# A helical minibinder against a DUF559 domain

A leucine at the end of a helix, with a glutamine just before it, marks this site on a DUF559 domain-containing protein from Cytophagales. Neighbouring strands and loops add hydrophobic side chains, exposed backbone and arginines. A 69-residue minibinder approached this surface with two helices. All structures and outcomes here were computed, and no affinity was measured.

Target sequence: MSQLIHNRKHMEAVRRDLRKGPTDAEARLWERLRNSQLLGRKFRRQHSVGMYVLDFYCPAERLAVEVDGSAHAPAEARQHDAERDATLAQLAIHTLRVTNNEVEMDIDAVLAKIIACFSR

Starting binder: SRLDRLERIYEGRIQEAIEYFLGKLEAVKRAARETGDLAEAERLARELTEEAKRTYDAIDRRHRELVAQ

The predicted pose of the binder on its target:
């Protein structure tokens, strides 16, 4: 198998995760974040910083909130996430990661975690 | 409305600053790979982070001033 075929399969898996669109958890979280309803902070969905696409982003707090779809992600995906988060941190953008299950089982606890990240 | 316009300007200014600093940070990392001077790259990246924070703070202050008018 050529390196090209290996890279294509890897990118297809990454692309498939990105193409899912809003999960039920993402949609539920958005209904609580939209219209500046969380302590007056405006969030954007699918916000771009360079080539990075952030699930939710609050410009005023420079806070990204990512809803991770898999607790069993491959090691390569976890490393990519860590490198992305480190780069964003060097730009003074903080990343909070929560799981689909956290949102589905106790969305108020997720909102409390987000509020705890507000510094302004 | 005036407040909606000010908010759009603010978000645009912050986004422009972030993209600017991302480009500079990527250039620092590229130069580090070419030269092997990782200590200098770390120093430059820390300086960029602090400059970014000062830039964001200035934009935040101007926005608050305009909103208060």
């Amino acid at each position: 198998m050529s390196q090209l075929i290996h890279n294509r399969k890897h990118m297809e898996a990454v692309r498939r995760d990105l193409r899912k669109g809003p999960t039920d958890a993402e949609a539920r979280l958005w209904e609580r974040l939209r219209n500046s309803q969380l302590l007056g902070r405006k969030f954007r969905r699918q916000h771009s910083v360079g080539m990075y696409v952030l699930d939710f982003y609050c410009p005023a707090e420079r806070l990204a909130v990512e809803v991770d779809g898999s607790a069993h992600a491959p090691a390569e995906a976890r490393q990519h996430d860590a490198e992305r988060d480190a780069t964003l941190a060097q730009l003074a953008i903080h990343t909070l990661r929560v799981t689909n299950n956290e949102v589905e089982m106790d969305i108020d606890a997720v909102l409390a975690k987000i509020i705890a990240c507000f510094s302004r | 409305s005036r407040l909606d316009r000010l908010e759009r300007i603010y978000e645009g200014r912050i986004q422009e600053a972030i993209e600017y600093f991302l480009g500079k940070l990527e250039a620092v990392k590229r130069a580090a790979r070419e030269t092997g001077d990782l200590a200098e790259a770390e120093r430059l990246a820390r300086e960029l982070t602090e400059e970014a924070k000062r830039t964001y703070d200035a934009i935040d202050r101007r926005h608050r001033e305009l909103v208060a008018q």

Each trial edited the reference, meaning the best binder so far, and was compared with it.

## 1. Q15Y+E19Q

On the binder's first helix, Q15 hydrogen-bonded to target H47 and the S48 backbone, while E19 bonded to the target's G50 backbone. Following Q15Y+E19Q, the binder was predicted to bind far less tightly. No reliable pose emerged. A bulky ring may have fitted poorly beside the strand, or the amide may have been a weaker backbone partner than the carboxylate.

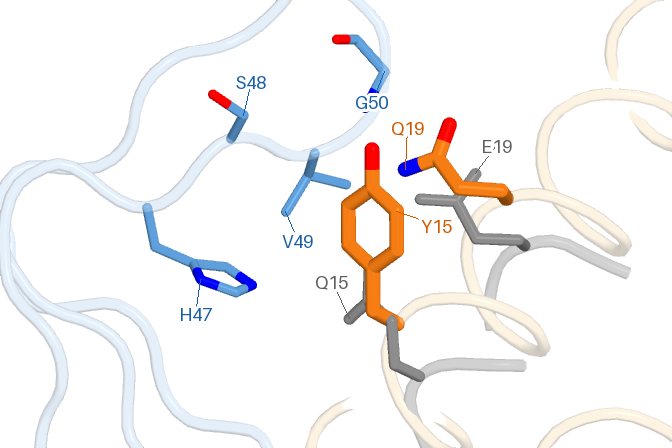
Q15Y+E19Q beside target H47, S48, V49 and G50, with old side chains gray, new ones orange and target residues blue. Dashes in these pictures mark polar contacts in a single prediction; the text goes by what most predictions agree on, which may be fewer bonds.

## 2. Y56F

Y56, on the second helix, lay against target R62 and A92 and hydrogen-bonded to the L91 backbone. Placed in the reference, Y56F appeared highly unfavorable to predicted binding. The binder could not be placed with confidence. Phenylalanine lacks only the hydroxyl, which suggests that this group anchored the ring to the target's backbone.

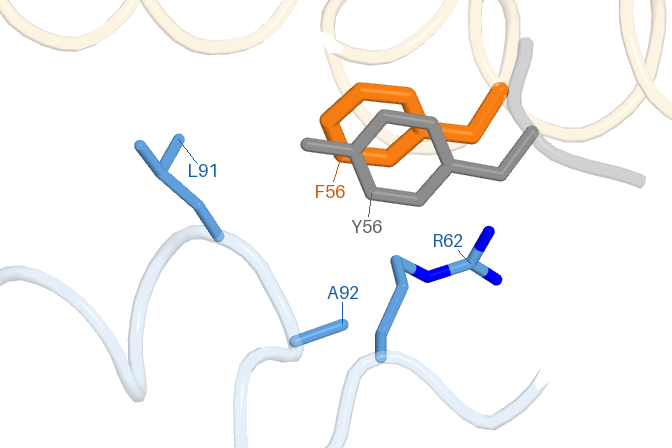
Y56F with target R62, L91 and A92.

## 3. R30A+T49D

Binder R30 had no lasting contact, whereas T49, on the second helix, rested on target Q90 and hydrogen-bonded to its backbone. Versus the reference, R30A+T49D was modelled to bind far worse. The pose changed: A30 still made no steady contact, and D49 now met target V49 and the G50 backbone. Aspartate cannot donate a hydrogen bond as threonine does, a plausible cause, although neither edit was tried alone.

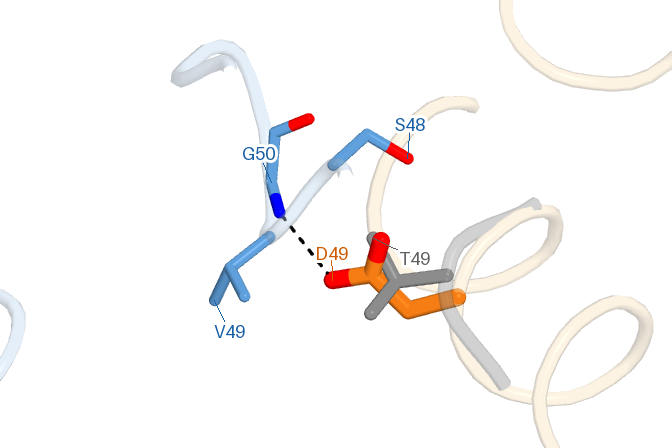
T49D near target S48, V49 and G50, with the old binder laid onto the new pose.

## 4. L25M+K29E

Further along the first helix, L25 packed against target Q90 and L91, and K29 hydrogen-bonded to target T87 and Q90. Introduced together, L25M+K29E were a large setback for predicted binding. The model settled on no clear arrangement. Glutamate would remove a hydrogen-bond donor and methionine would loosen a branched contact, but their shares could not be separated.

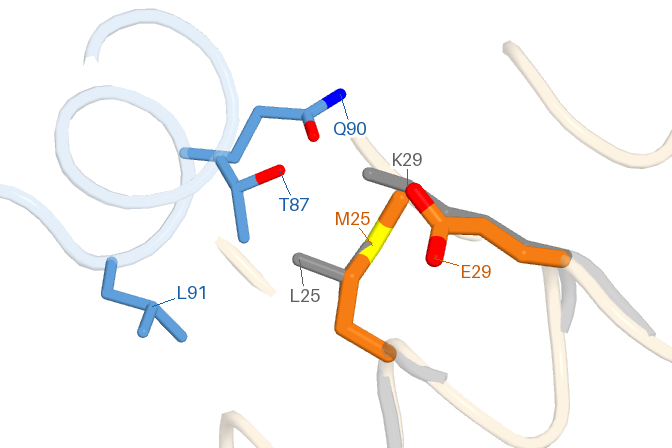
L25M+K29E near target T87, Q90 and L91, with the variant laid onto the earlier pose.

## 5. F21R

Binder F21, in the first helix, only grazed target L91. The F21R substitution sharply reduced predicted affinity. Its placement was uncertain, and so faint a contact hardly explains the loss. The ring may have supported the binder's own packing, a role poorly suited to a charged side chain.

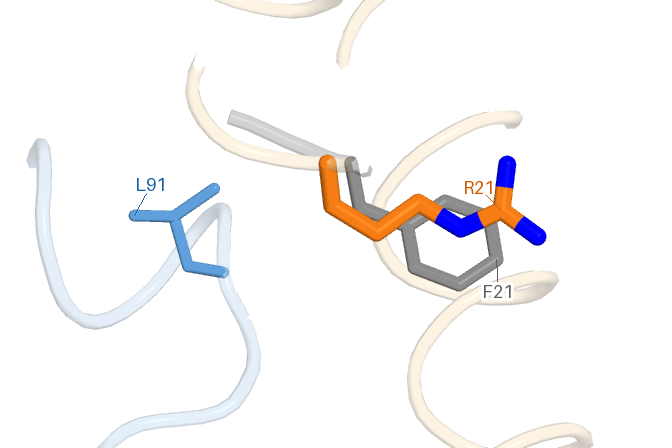
F21R beside target L91.

## 6. E11K+L25F

E11, early in the first helix, formed salt bridges with target K42 and R44 and leaned on P59; L25 covered target Q90 and L91. E11K+L25F greatly weakened the computed interaction. No dependable complex resulted. Lysine would face like charges and phenylalanine might crowd the target helix, so either could have been responsible.

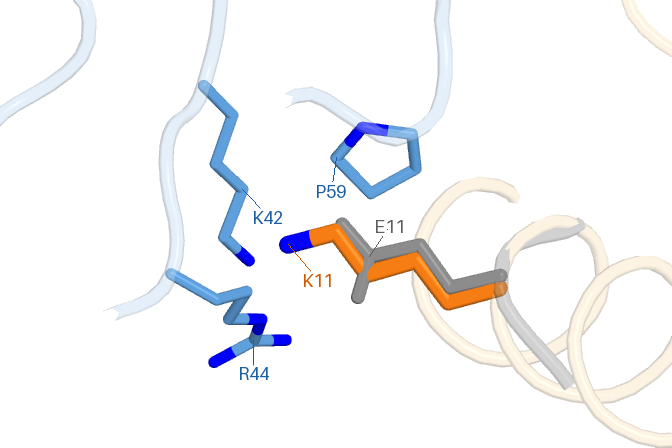
E11K near target K42, R44 and P59, with the variant laid onto the earlier pose.

## 7. F21Y

This edit added a hydroxyl to binder F21, the ring that brushed target L91. Following F21Y, the binder was expected to bind less tightly. Y21 kept the same glancing contact, leaving the decline unexplained at the interface. Together with the larger loss for arginine, it suggested a preference for a nonpolar side chain.

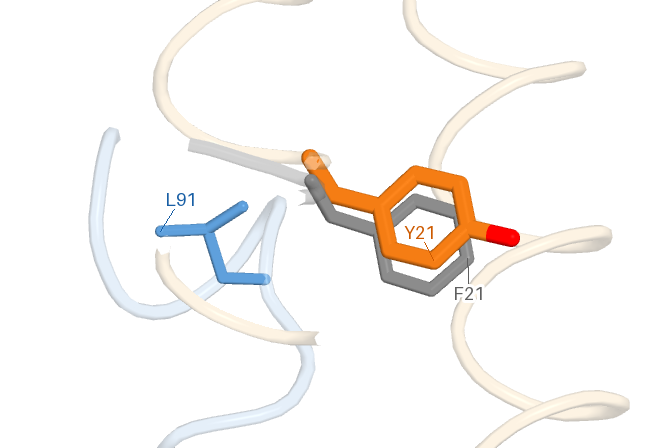
F21Y beside target L91.

## 8. E11R

Here the only change was at binder E11, the acidic partner of target K42 and R44. In the reference, E11R seemed strongly unfavorable to modelled binding. It yielded no credible pose. Charge reversal probably turned attraction into repulsion, which could also account for the earlier variant containing E11K.

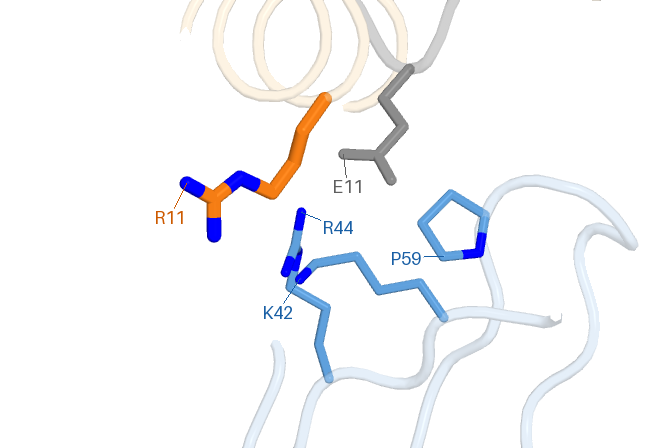
E11R with target K42, R44 and P59.

## 9. L25K

Binder L25, which sat against target Q90 and L91, became lysine. Compared with the reference, L25K was predicted to bind much worse. The binder found no well-defined position. A charged, flexible chain was probably a poor cover for the target's leucine. With the methionine and phenylalanine variants, both confounded by other edits, this pointed to shape as well as hydrophobicity.

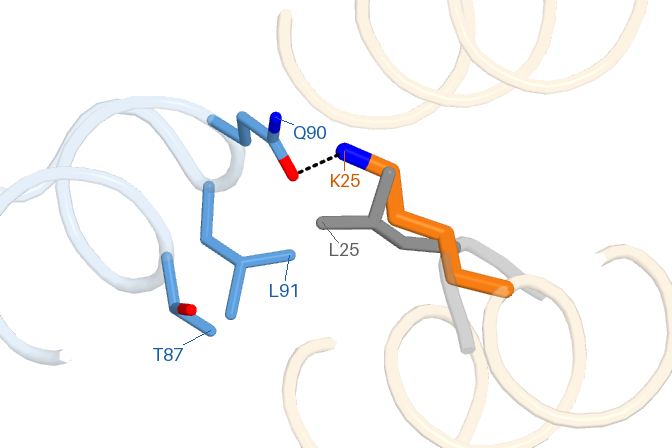
L25K near target T87, Q90 and L91.

## 10. Y10R

Y10, on the binder's first helix, lightly touched target P59, A60 and R62. Y10R was an improvement for predicted binding and became the reference. R10 skimmed only target P59 and A60, while binder Y56 gained packing against target L91. Binder E11 lost its salt bridge to target K42, and binder D60 lost its bridges to target R62 and R120. Closer seating of Y56 may have helped, but the contacts do not clearly explain the gain.

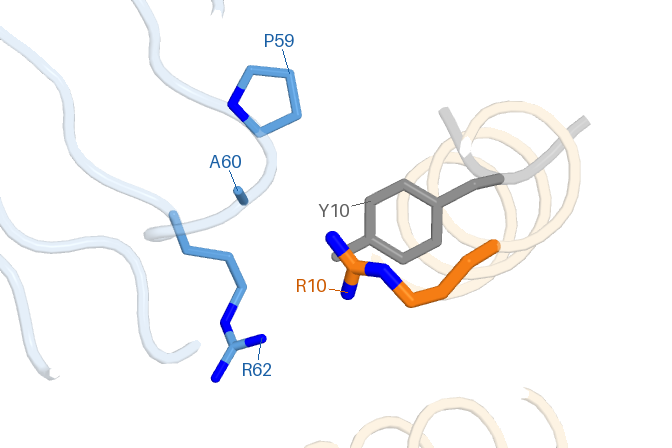
Y10R beside target P59, A60 and R62.

## 11. R10I+E11M

Binder R10 lay at the fringe of target P59 and A60, while E11 still paired with target R44 and packed against P59. The R10I+E11M substitutions cut predicted affinity severely. No convincing pose remained. Every variant lacking E11 had fared badly, so loss of the acid was a likely cause, though R10I may have contributed.

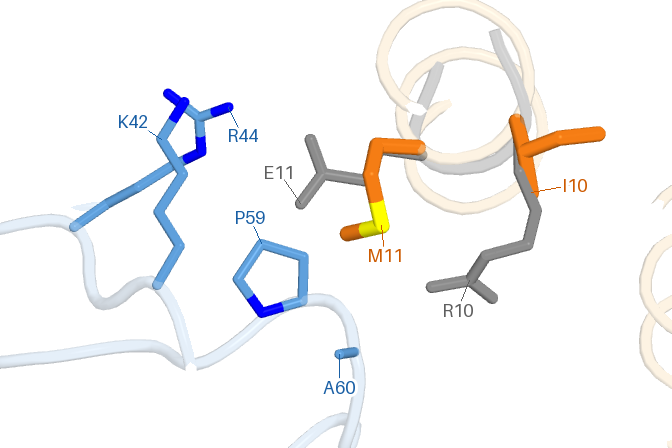
R10I+E11M near target K42, R44, P59 and A60, with the variant laid onto the earlier pose.

## 12. I18Y

I18, midway along the binder's first helix, nestled against target I93. I18Y weakened the modelled interaction by a wide margin. The complex lacked a trustworthy geometry. A long ring with a polar tip probably could not fit the hydrophobic space that isoleucine had occupied.

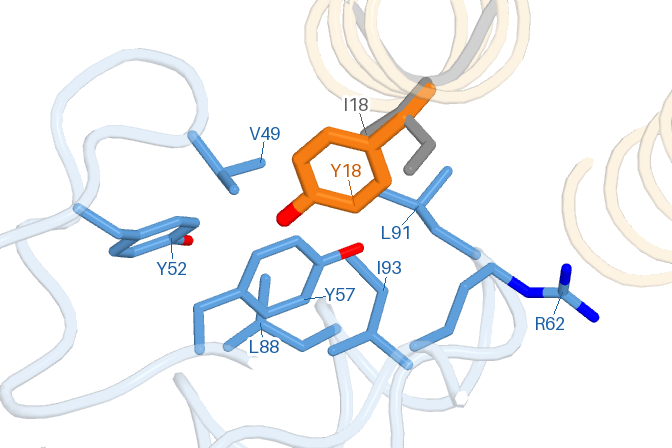
I18Y among target V49, Y52, Y57, R62, L88, L91 and I93, with the variant laid onto the earlier pose.

## 13. Q15S+E26I

In the first helix, Q15 hydrogen-bonded to target H47, and E26 only just reached target Y52. After Q15S+E26I, the binder was predicted to bind more tightly, and both edits joined Y10R in the reference. S15 made no steady contact and binder E19 stopped packing against target V49, but I26 now lay on target M51. This hydrophobic pairing may have outweighed the lost contacts, although neither edit was isolated. The bond to H47 was evidently dispensable in this combination.

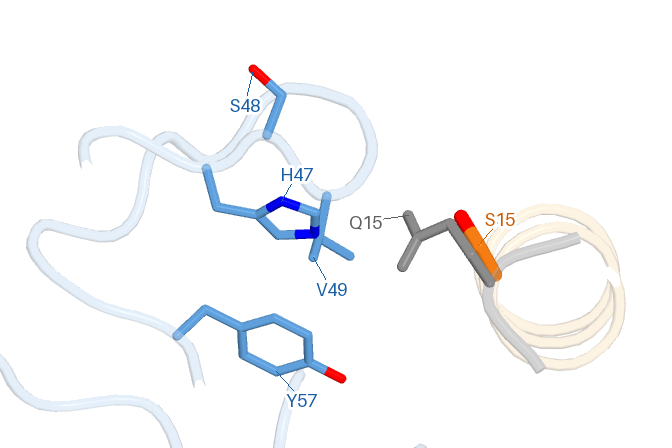
Q15S beside target H47, S48, V49 and Y57.

## 14. I14Y+L22F

Both residues belonged to the first helix: I14 made marginal contact with target R62, and L22 packed against target V49 and L91. Applied to the reference, I14Y+L22F appeared very unfavorable to computed binding. The docking was left unresolved. Phenylalanine may have overfilled the space by those hydrophobic side chains, though the added tyrosine could also have interfered.

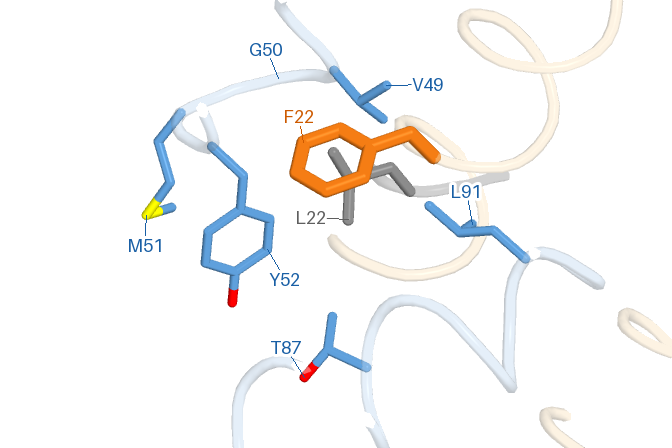
L22F near target V49, G50, M51, Y52, T87 and L91.

## 15. A45L+Y56M

On the second helix, A45 scarcely touched target Q90, while Y56 packed against target R62, L91 and A92 and bonded to the L91 backbone. Against the reference, A45L+Y56M was predicted to bind far worse. L45 remained peripheral, and M56 kept contact with R62 and L91 but lost A92 and the hydrogen bond.

Binder T49 also lost its bond to the target's Q90 backbone, binder K53 left target A92, and binder R10 came close to the like-charged target R62. Losing the tyrosine's hydroxyl may have loosened the second helix, consistent with Y56F, but A45L could have played a part.

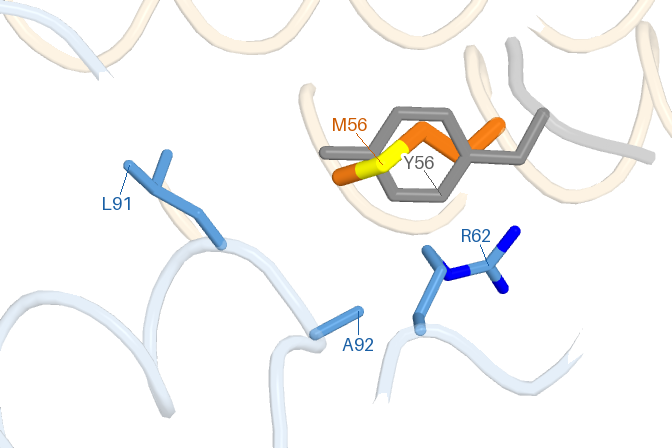
Y56M with target R62, L91 and A92.

## 16. Y56D

Aspartate replaced binder Y56, whose contacts spanned target R62, A92 and both the side chain and backbone of L91. Y56D was a major setback for predicted binding. No pose could be assigned with assurance. An acid might seem to suit R62, but aspartate probably lacked the reach, packing surface and hydrogen-bond donor that tyrosine supplied.

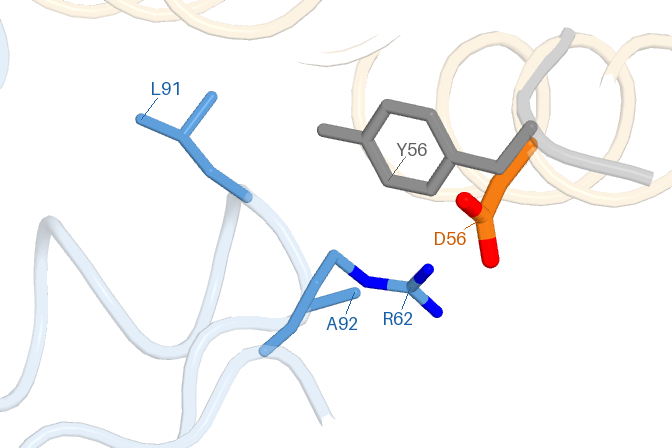
Y56D near target R62, L91 and A92, with the variant laid onto the earlier pose.

## What the target favored

The best design came from trial 13 and carried Y10R+Q15S+E26I. Its interface was modelled with confidence, and it was predicted to bind far better than the starting binder.

Final binder: SRLDRLERIREGRISEAIEYFLGKLIAVKRAARETGDLAEAERLARELTEEAKRTYDAIDRRHRELVAQ

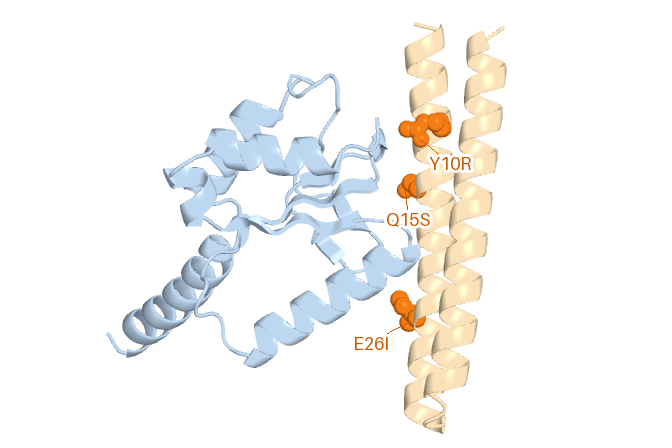
The whole final complex, with the target pale blue, the binder pale orange and side chains that differ from the start as orange spheres.

The predictions favored branched hydrophobic side chains along the binder's first helix: I18 against target I93, L22 against V49 and L91, and L25 against Q90 and L91. Binder I26 extended this surface to target M51, in company with a small serine at position 15. Phenylalanine was preferred at binder position 21, and arginine over tyrosine at position 10.

Around this core, the favored design kept an acid at position 11 for target R44 and a tyrosine at position 56 to bond to the target's L91 backbone. Binder E19 met the target's G50 backbone, binder K29 and T49 bonded to target Q90, and binder K53 rested on target A92, though none of these was tested alone.

The predictions argued against positive charge at binder positions 11, 21 and 25, against an aromatic ring at 18 and possibly at 22 and 25, and against losing the tyrosine hydroxyl at 56.